The target is a bacterial toxin-antitoxin system YwqK family antitoxin.

Target sequence: MKKLLLLFALFTGLAALAQVNHSDTKGLKQGKWVKKYESGKKRYEGYFKNNIPVGTFIYYFEREGGIMSEIVYRGETGVGFAKAYHTNGIIQAEGLYKNQFRDSTWRYYDKQGTLTQSEEYAAGVLQGAQVTYYESGKLAEKKIFESGAQEGVWLRKWEDGKLRTKGLYENDKLNGECTYYDEVGKLLAKGSYKNDKKHGAWYYFEKNKVILKEEYRYGQLESETTYDAEEKE

Starting nanobody binder, numbered sequentially: QVQLVESGGGLVQAGGSLRLSCAASGIIDSIGAFGWYRQAPGKERELVAGINLELDTTYYADSVKGRFTISRDNAKNTVYLQMNSLKPEDTAVYYCAAQDSSGPGSTYWGQGTQVTVSS

Predicted complex (target, then binder):
């Protein structure tokens, strides 16, 4: 009698431990979860505790079947470090998720494993530097973001590190002085913007000499003066 | 390119409800998450509700838990925010955002819709 009741209790316990895709009586996801694509192929597998992702989640490409991404969660904090992969298995992206949104530094890579871009996030919003790299790994472009809007210095460099562009942004718009240079460090153009519109004098250069001056008022060209590059001979 | 268009904002008395809609169009196959953000005058933009399409999970800020519900119509690429028991503190411009899972710097924003809650 008691031996049979103990065996029954053990079987019910083992059945509960084998359960997947379980939600408790409060509707909270618990234990191992497996989701499939509509084709029936595995999409992801991982673990939940009270709807909170925990441990390692693995995501799969549908057609190739290989690992598309992995997220390793820190305890029950909602913070996870993610790695995403190209179909050839080389890293594509990595960074933190916090509350299911990108947070802190995210890095992106091409199919050869070369770093192409890095970004800073706060709660899924760009906050801080966004840097784009040449294939050589040298800095190509830097933007600064504040609450999702581009602010402050906009910088572009040639591959040898010479300045290519320096501009100013305010609230996602070019606003202030902007200067352009060629590959040998000679000035090409400079002027100012007001809310993405050219405003004031704009100077264009050839061989370090002004060849064109334009005068703008809120993006409207009002006058221009052309200079002969040989006048100082 | 992804375009997001918000609608459903307006003026409502405290305790009332509004339902915001965000219609997404363009090349949206790689969108992995949608979020509703709000920004009150002189304050930073804050995430109030999100839906992660890859994790099948939702997020709510503590200030709106139990009052706001995010949902999605998979067939129409539209994300909703049902806002109940509205308070004057919920007054803000509400923005829809979509995050591309395939590449860097691919957060798309709508132009926003004003929600004003009078006391």
């Amino acid at each position: 009698m008691k031996k049979l009741l103990l065996l029954f209790a053990l079987f019910t316990g083992l059945a509960a431990l084998a359960q997947v895709n379980h939600s408790d009586t409060k509707g909270l996801k618990q234990g191992k979860w497996v989701k499939k694509y509509e084709s029936g192929k595995k999409r992801y597998e991982g673990y939940f505790k009270n709807n909170i992702p925990v441990g390692t989640f693995i995501y799969y490409f549908e057609r190739e079947g290989g690992i598309m991404s992995e997220i390793v969660y820190r305890g029950e904090t909602g913070v996870g470090f993610a790695k995403a992969y190209h179909t050839n298995g080389i890293i594509q992206a990595e960074g933190l998720y916090k509350n299911q949104f990108r947070d802190s530094t995210w890095r992106y890579y091409d199919k050869q494993g070369t770093l192409t871009q890095s970004e800073e996030y706060a709660a899924g919003v760009l906050q801080g530097a966004q840097v784009t790299y040449y294939e050589s790994g040298k800095l190509a472009e830097k933007k600064i973001f504040e609450s999702g809007a581009q602010e402050g210095v906009w910088l572009r460099k040639w591959e040898d590190g010479k300045l290519r562009t320096k501009g100013l942004y305010e609230n996602d718009k070019l606003n202030g002085e902007c200067t352009y240079y060629d590959e040998v460090g000679k000035l090409l153009a400079k002027g100012s913007y007001k809310n993405d519109k050219k405003h004031g004098a704009w100077y264009y250069f050839e061989k370090n000499k002004v060849i064109l001056k334009e005068e703008y008022r809120y993006g409207q060209l009002e006058s221009e003066t052309t200079y002969d590059a040989e006048e100082k001979e | 390119q992804v375009q997001l268009v918000e609608s459903g904002g307006g003026l409502v008395q405290a305790g009332g409800s509004l339902r915001l809609s965000c219609a997404a169009s363009g090349i949206i196959d790689s969108i992995g998450a949608f979020g509703w953000y709000r920004q009150a005058p002189g304050k930073e933009r804050e995430l109030v509700a999100g839906i992660n399409l890859e994790l099948d999970t939702t997020y709510y800020a503590d200030s709106v838990k139990g009052r706001f519900t995010i949902s999605r119509d998979n067939a129409k690429n539209t994300v909703y925010l049902q806002m109940n028991s509205l308070k004057p503190e919920d007054t803000a411009v509400y923005y829809c955002a979509a995050q591309d899972s395939s590449g860097p710097g691919s957060t798309y924003w709508g132009q926003g819709t004003q929600v004003t809650v009078s006391s």

Every structure and every effect on binding described here is a computed prediction, not a measurement.

What does L to F at position 55, in the binder's CDR2, do?

Result: The mutation is predicted to be neutral. Leucine rests against target Y59, while phenylalanine also reaches target Y44, F48 and F57. The binder's salt bridges change too, with E54 gaining one and D56 losing one, so gains and losses may cancel.

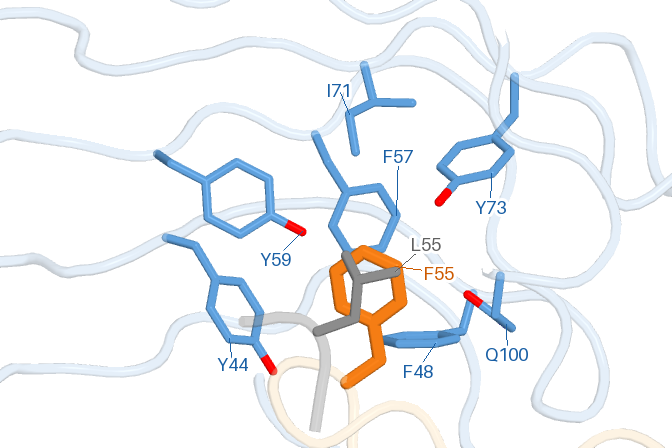
L to F at position 55 near target Y44, F48, F57 and Y59, with the old side chain gray, the new one orange and target residues blue. In every panel, a dashed line is a polar contact in that particular model; the text follows the consensus of the predictions, so the two can differ.

What about T to R at position 107, in CDR3?

Result: Predicted binding is weaker. Threonine only grazes target G124, and the mutant has no reliable modelled placement, so contacts cannot explain the loss.

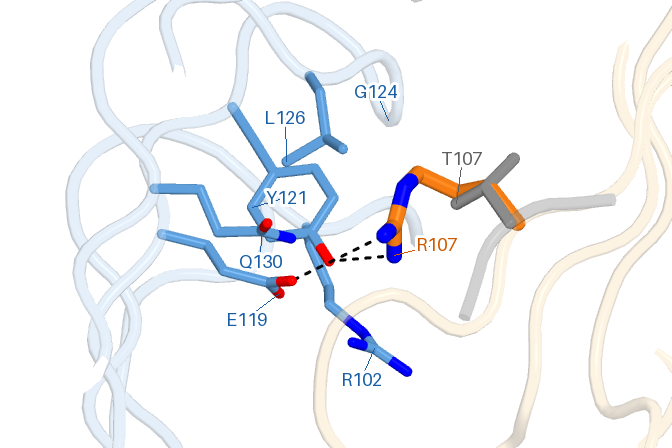
T to R at position 107 near target R102, Y121 and G124.

How does P to K at position 104, also in CDR3, fare?

Result: Predicted binding is about the same. Proline lies against target Y108 and Q117. Lysine merely brushes these and target E119, forming no salt bridge.

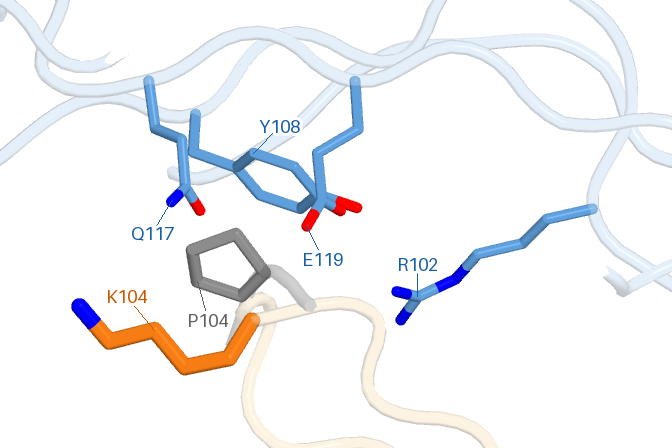
P to K at position 104 near target Y108, Q117 and E119.

What follows from L to F at position 53, in CDR2?

Result: This is predicted to be neutral. Both residues hydrogen-bond to target R43 through their backbone, which probably makes the side chain unimportant.

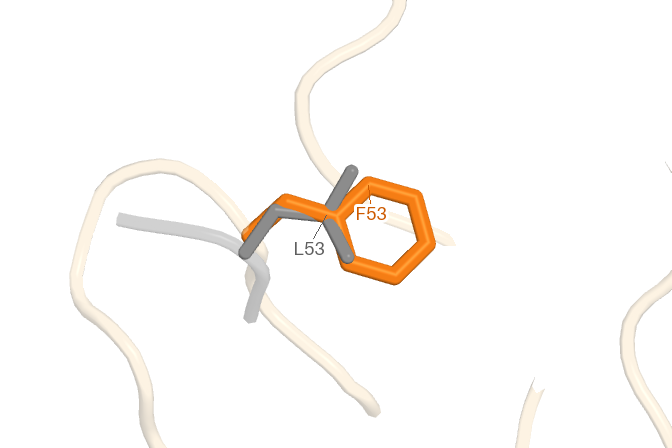
L to F at position 53, with no target residue close enough to draw.

And P to L at position 104?

Result: Predicted binding is stronger, and this mutant becomes the working design. The binder shifts, and leucine meets target Q92, A93 and W106 in place of proline's Y108 and Q117. Binder L55 moves onto target Y44 and F48, and binder E54 pairs with target R43. Since lysine gave no gain, a branched nonpolar side chain may suit this spot, though the repositioning could matter as much.

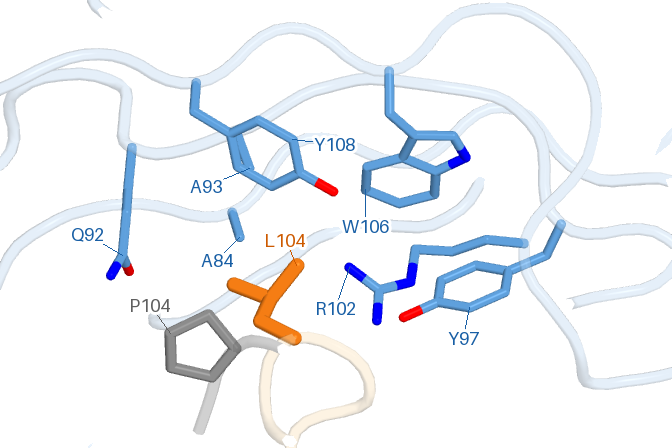
P to L at position 104 near target Q92, A93 and W106, with the old binder laid onto the new pose.

What happens with A to P at position 33, in CDR1?

Result: The mutation is predicted to be beneficial and joins the working design. Alanine has no lasting contact, whereas proline sits against target F101, plausibly because its ring fits well on an aromatic face. Binder R45 and N52 also gain hydrogen bonds, to target S147 and Q100.

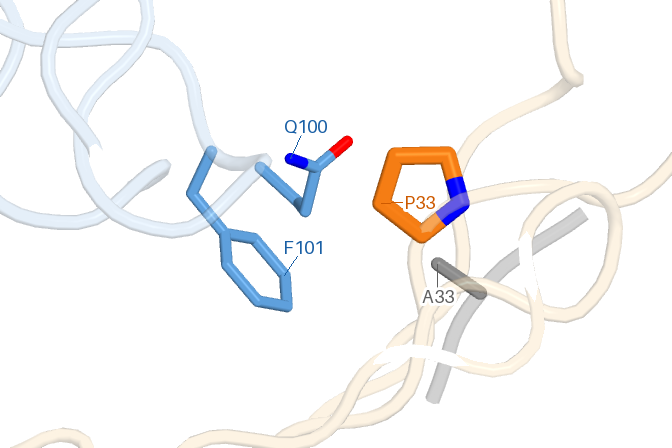
A to P at position 33 near target Q100 and F101.

How does G to V at position 103, in CDR3, compare?

Result: Predicted binding hardly changes. Valine keeps glycine's backbone hydrogen bond to target R102 and adds contact with target A84, Y97 and W106. Why this brings no gain is unclear.

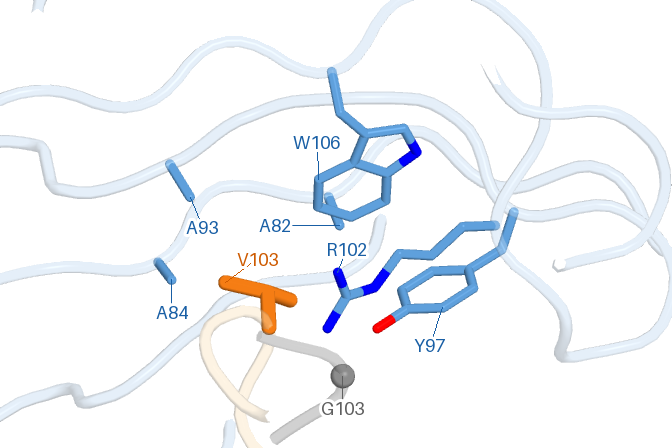
G to V at position 103 near target A84, Y97, R102 and W106.

And G to R at the same position?

Result: This too is predicted to be neutral. Arginine finds no steady partner, and the bond to target R102 disappears. Binder G105 trades its backbone hydrogen bond to target R102 for one to Y121, suggesting that the loop can adjust.

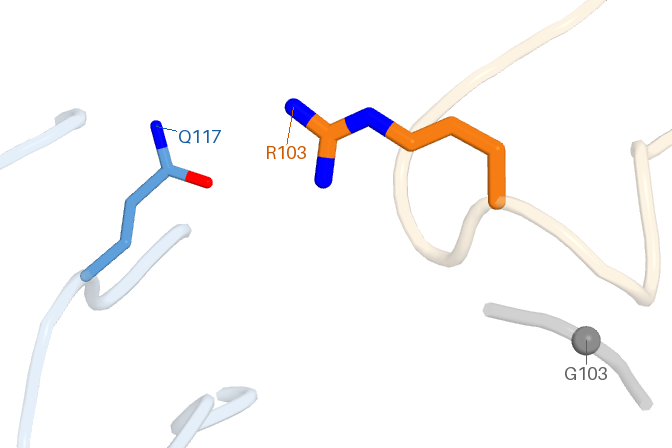
G to R at position 103 near target Q117, with the old binder laid onto the new pose.

What does G to I at position 35, in CDR1, do?

Result: Predicted binding is much weaker. Glycine scarcely reaches target F101, while isoleucine presses against it. The binder shifts, and its P33, N52 and T57 lose their packing against target F101, Q100 and P53, respectively. Glycine probably leaves room that the F101 ring needs.

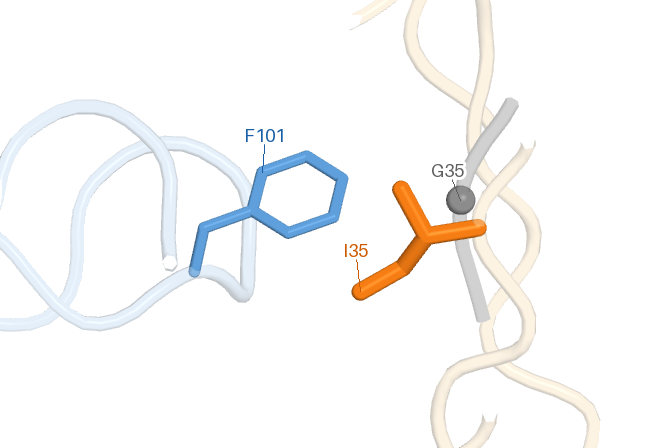
G to I at position 35 near target F101.

What about F to Y at neighbouring position 34?

Result: A neutral effect is predicted. Either ring only skims target F101, and the added hydroxyl finds no target partner.

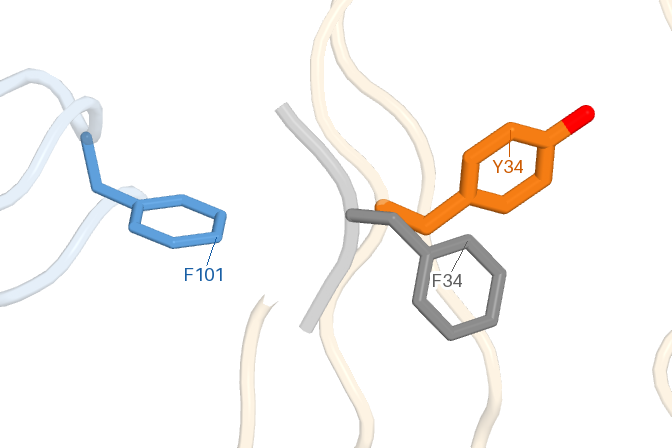
F to Y at position 34 near target F101.

How does L to S at position 55 fare?

Result: It is predicted to be strongly deleterious. In the working design, leucine nestles among target Y44, F48 and F57. Serine keeps the backbone hydrogen bond to target K29 but, of those rings, touches only F48. It is probably too small and polar for this aromatic pocket.

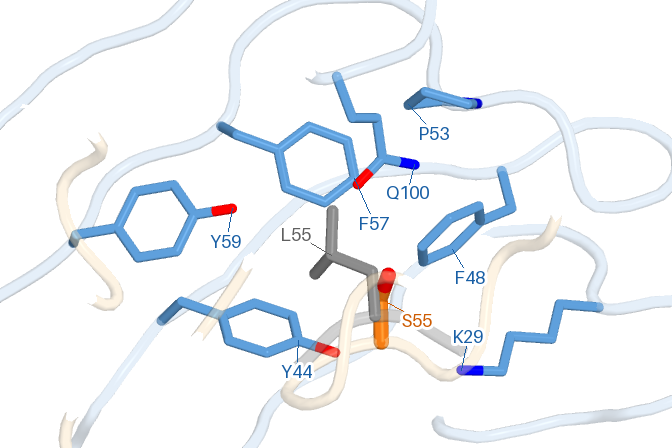
L to S at position 55 near target K29, Y44, F48 and F57.

What follows from Y to L at the binder's position 59, in CDR2?

Result: The mutant has weaker predicted binding. Both residues contact target N99, but binder T57 loses touch with target P53. The broad tyrosine ring may help seat the loop.

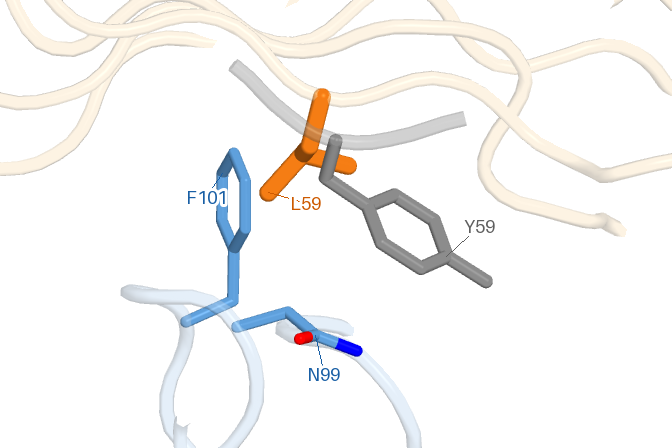
Y to L at binder position 59 near target N99 and F101.

What happens with D to Y at position 56, in CDR2?

Result: This is predicted to be deleterious. Aspartate and tyrosine each make only glancing contact with target K29. Losing a negative charge near lysine may cost something, but the contacts give no clear explanation.

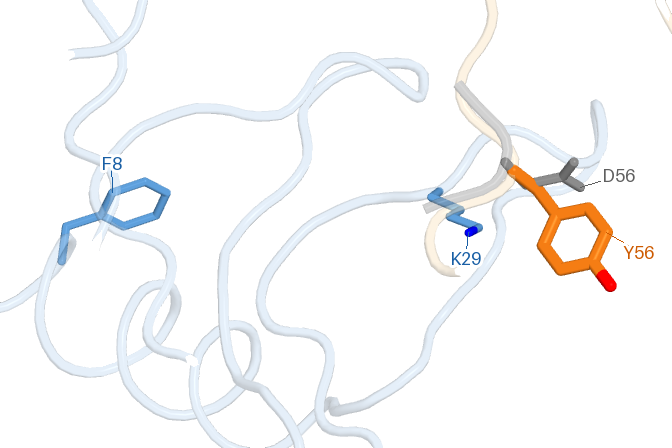
D to Y at position 56 near target F8 and K29.

And L to Y at position 55?

Result: Predicted binding weakens. Tyrosine keeps leucine's partners and adds packing and a hydrogen bond with target Y59, while binder T57 comes away from target P53. Phenylalanine was tolerated in the starting design, so the hydroxyl may fit poorly, or the working design may leave less room for a ring.

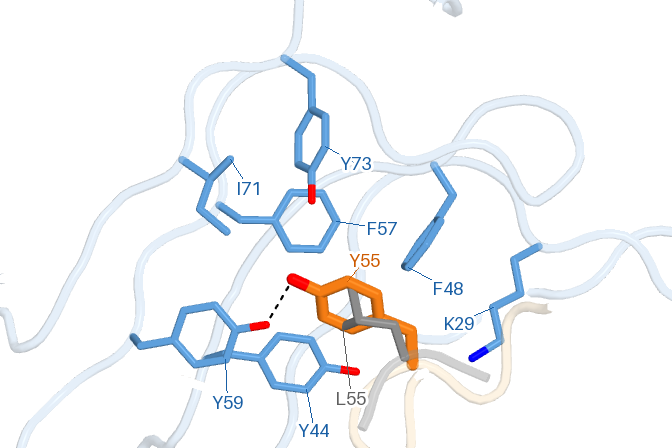
L to Y at position 55 near target Y44, F48, F57 and Y59.

What does T to I at position 57, in CDR2, do?

Result: Stronger binding is predicted, and the mutation enters the working design. Threonine touches target P53, while isoleucine spans target F48, P53 and Q100. Replacing the hydroxyl with a larger hydrocarbon group likely covers this mostly nonpolar patch better. Binder E54 also settles against target R43 and Y44.

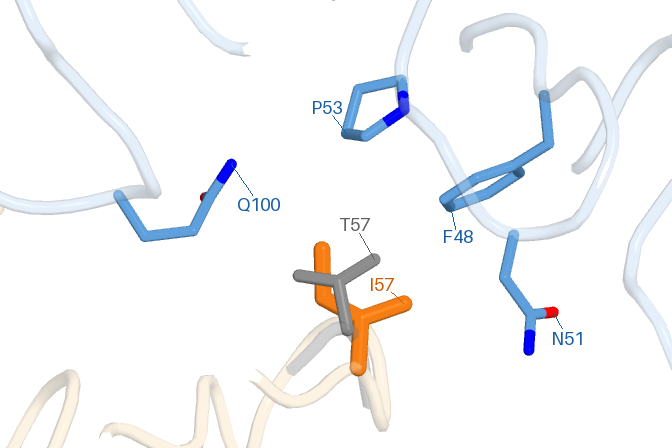
T to I at position 57 near target F48, P53 and Q100.

How does Q to K at position 99, in CDR3, compare?

Result: The mutation is predicted to be deleterious. Glutamine lies against target F101, whereas lysine sits beside target R102, where the positive charges probably repel.

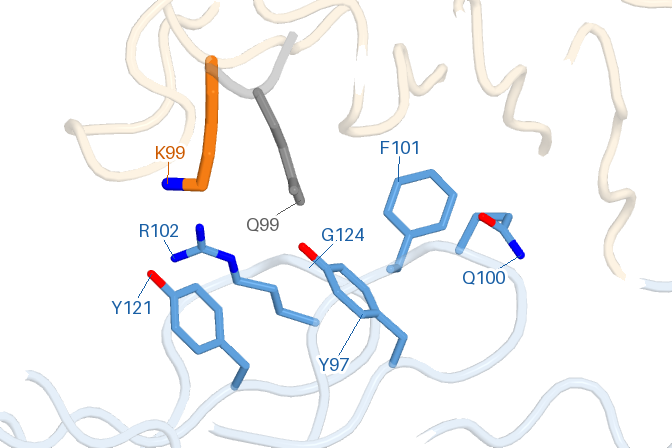
Q to K at position 99 near target F101 and R102.

The best design overall combines P to L at position 104, A to P at position 33 and T to I at position 57. Its predicted binding is much stronger than the starting design's, and its interface is modelled with confidence.

Final sequence: QVQLVESGGGLVQAGGSLRLSCAASGIIDSIGPFGWYRQAPGKERELVAGINLELDITYYADSVKGRFTISRDNAKNTVYLQMNSLKPEDTAVYYCAAQDSSGLGSTYWGQGTQVTVSS

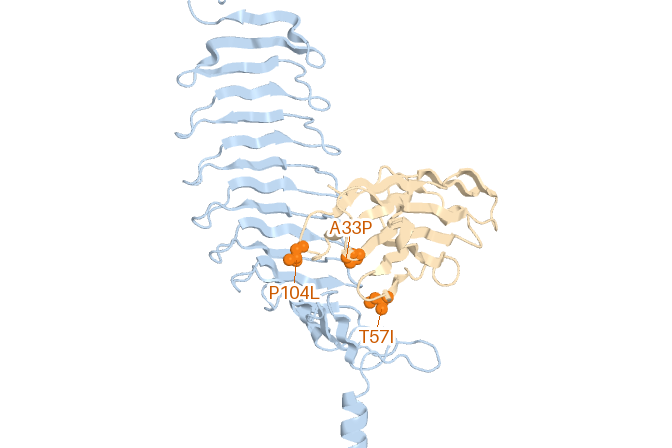
The final complex, with the target pale blue, the binder pale orange and the mutated side chains as orange spheres.

The predictions favor nonpolar side chains of the right size on the target's aromatic patches. Binder L55 fills the pocket of target Y44, F48 and F57, with binder I57 alongside. Target F101 is best met by binder P33, L47 and an uncharged Q99, with G35 leaving space. Leucine is favored at binder position 104, although its own contacts are not prominent in the final model.

Around this core, binder E54 forms salt bridges with target K35 and R43, binder N52 hydrogen-bonds to target Q100, and the CDR3 backbone holds target R102. In the framework, binder Y37 and W109 rest against target V125.

The predictions favor keeping binder D56 and Y59, and avoiding bulk at position 35, serine or tyrosine at 55, and positive charge at 99 or 107. Extra contacts alone do not ensure stronger predicted binding.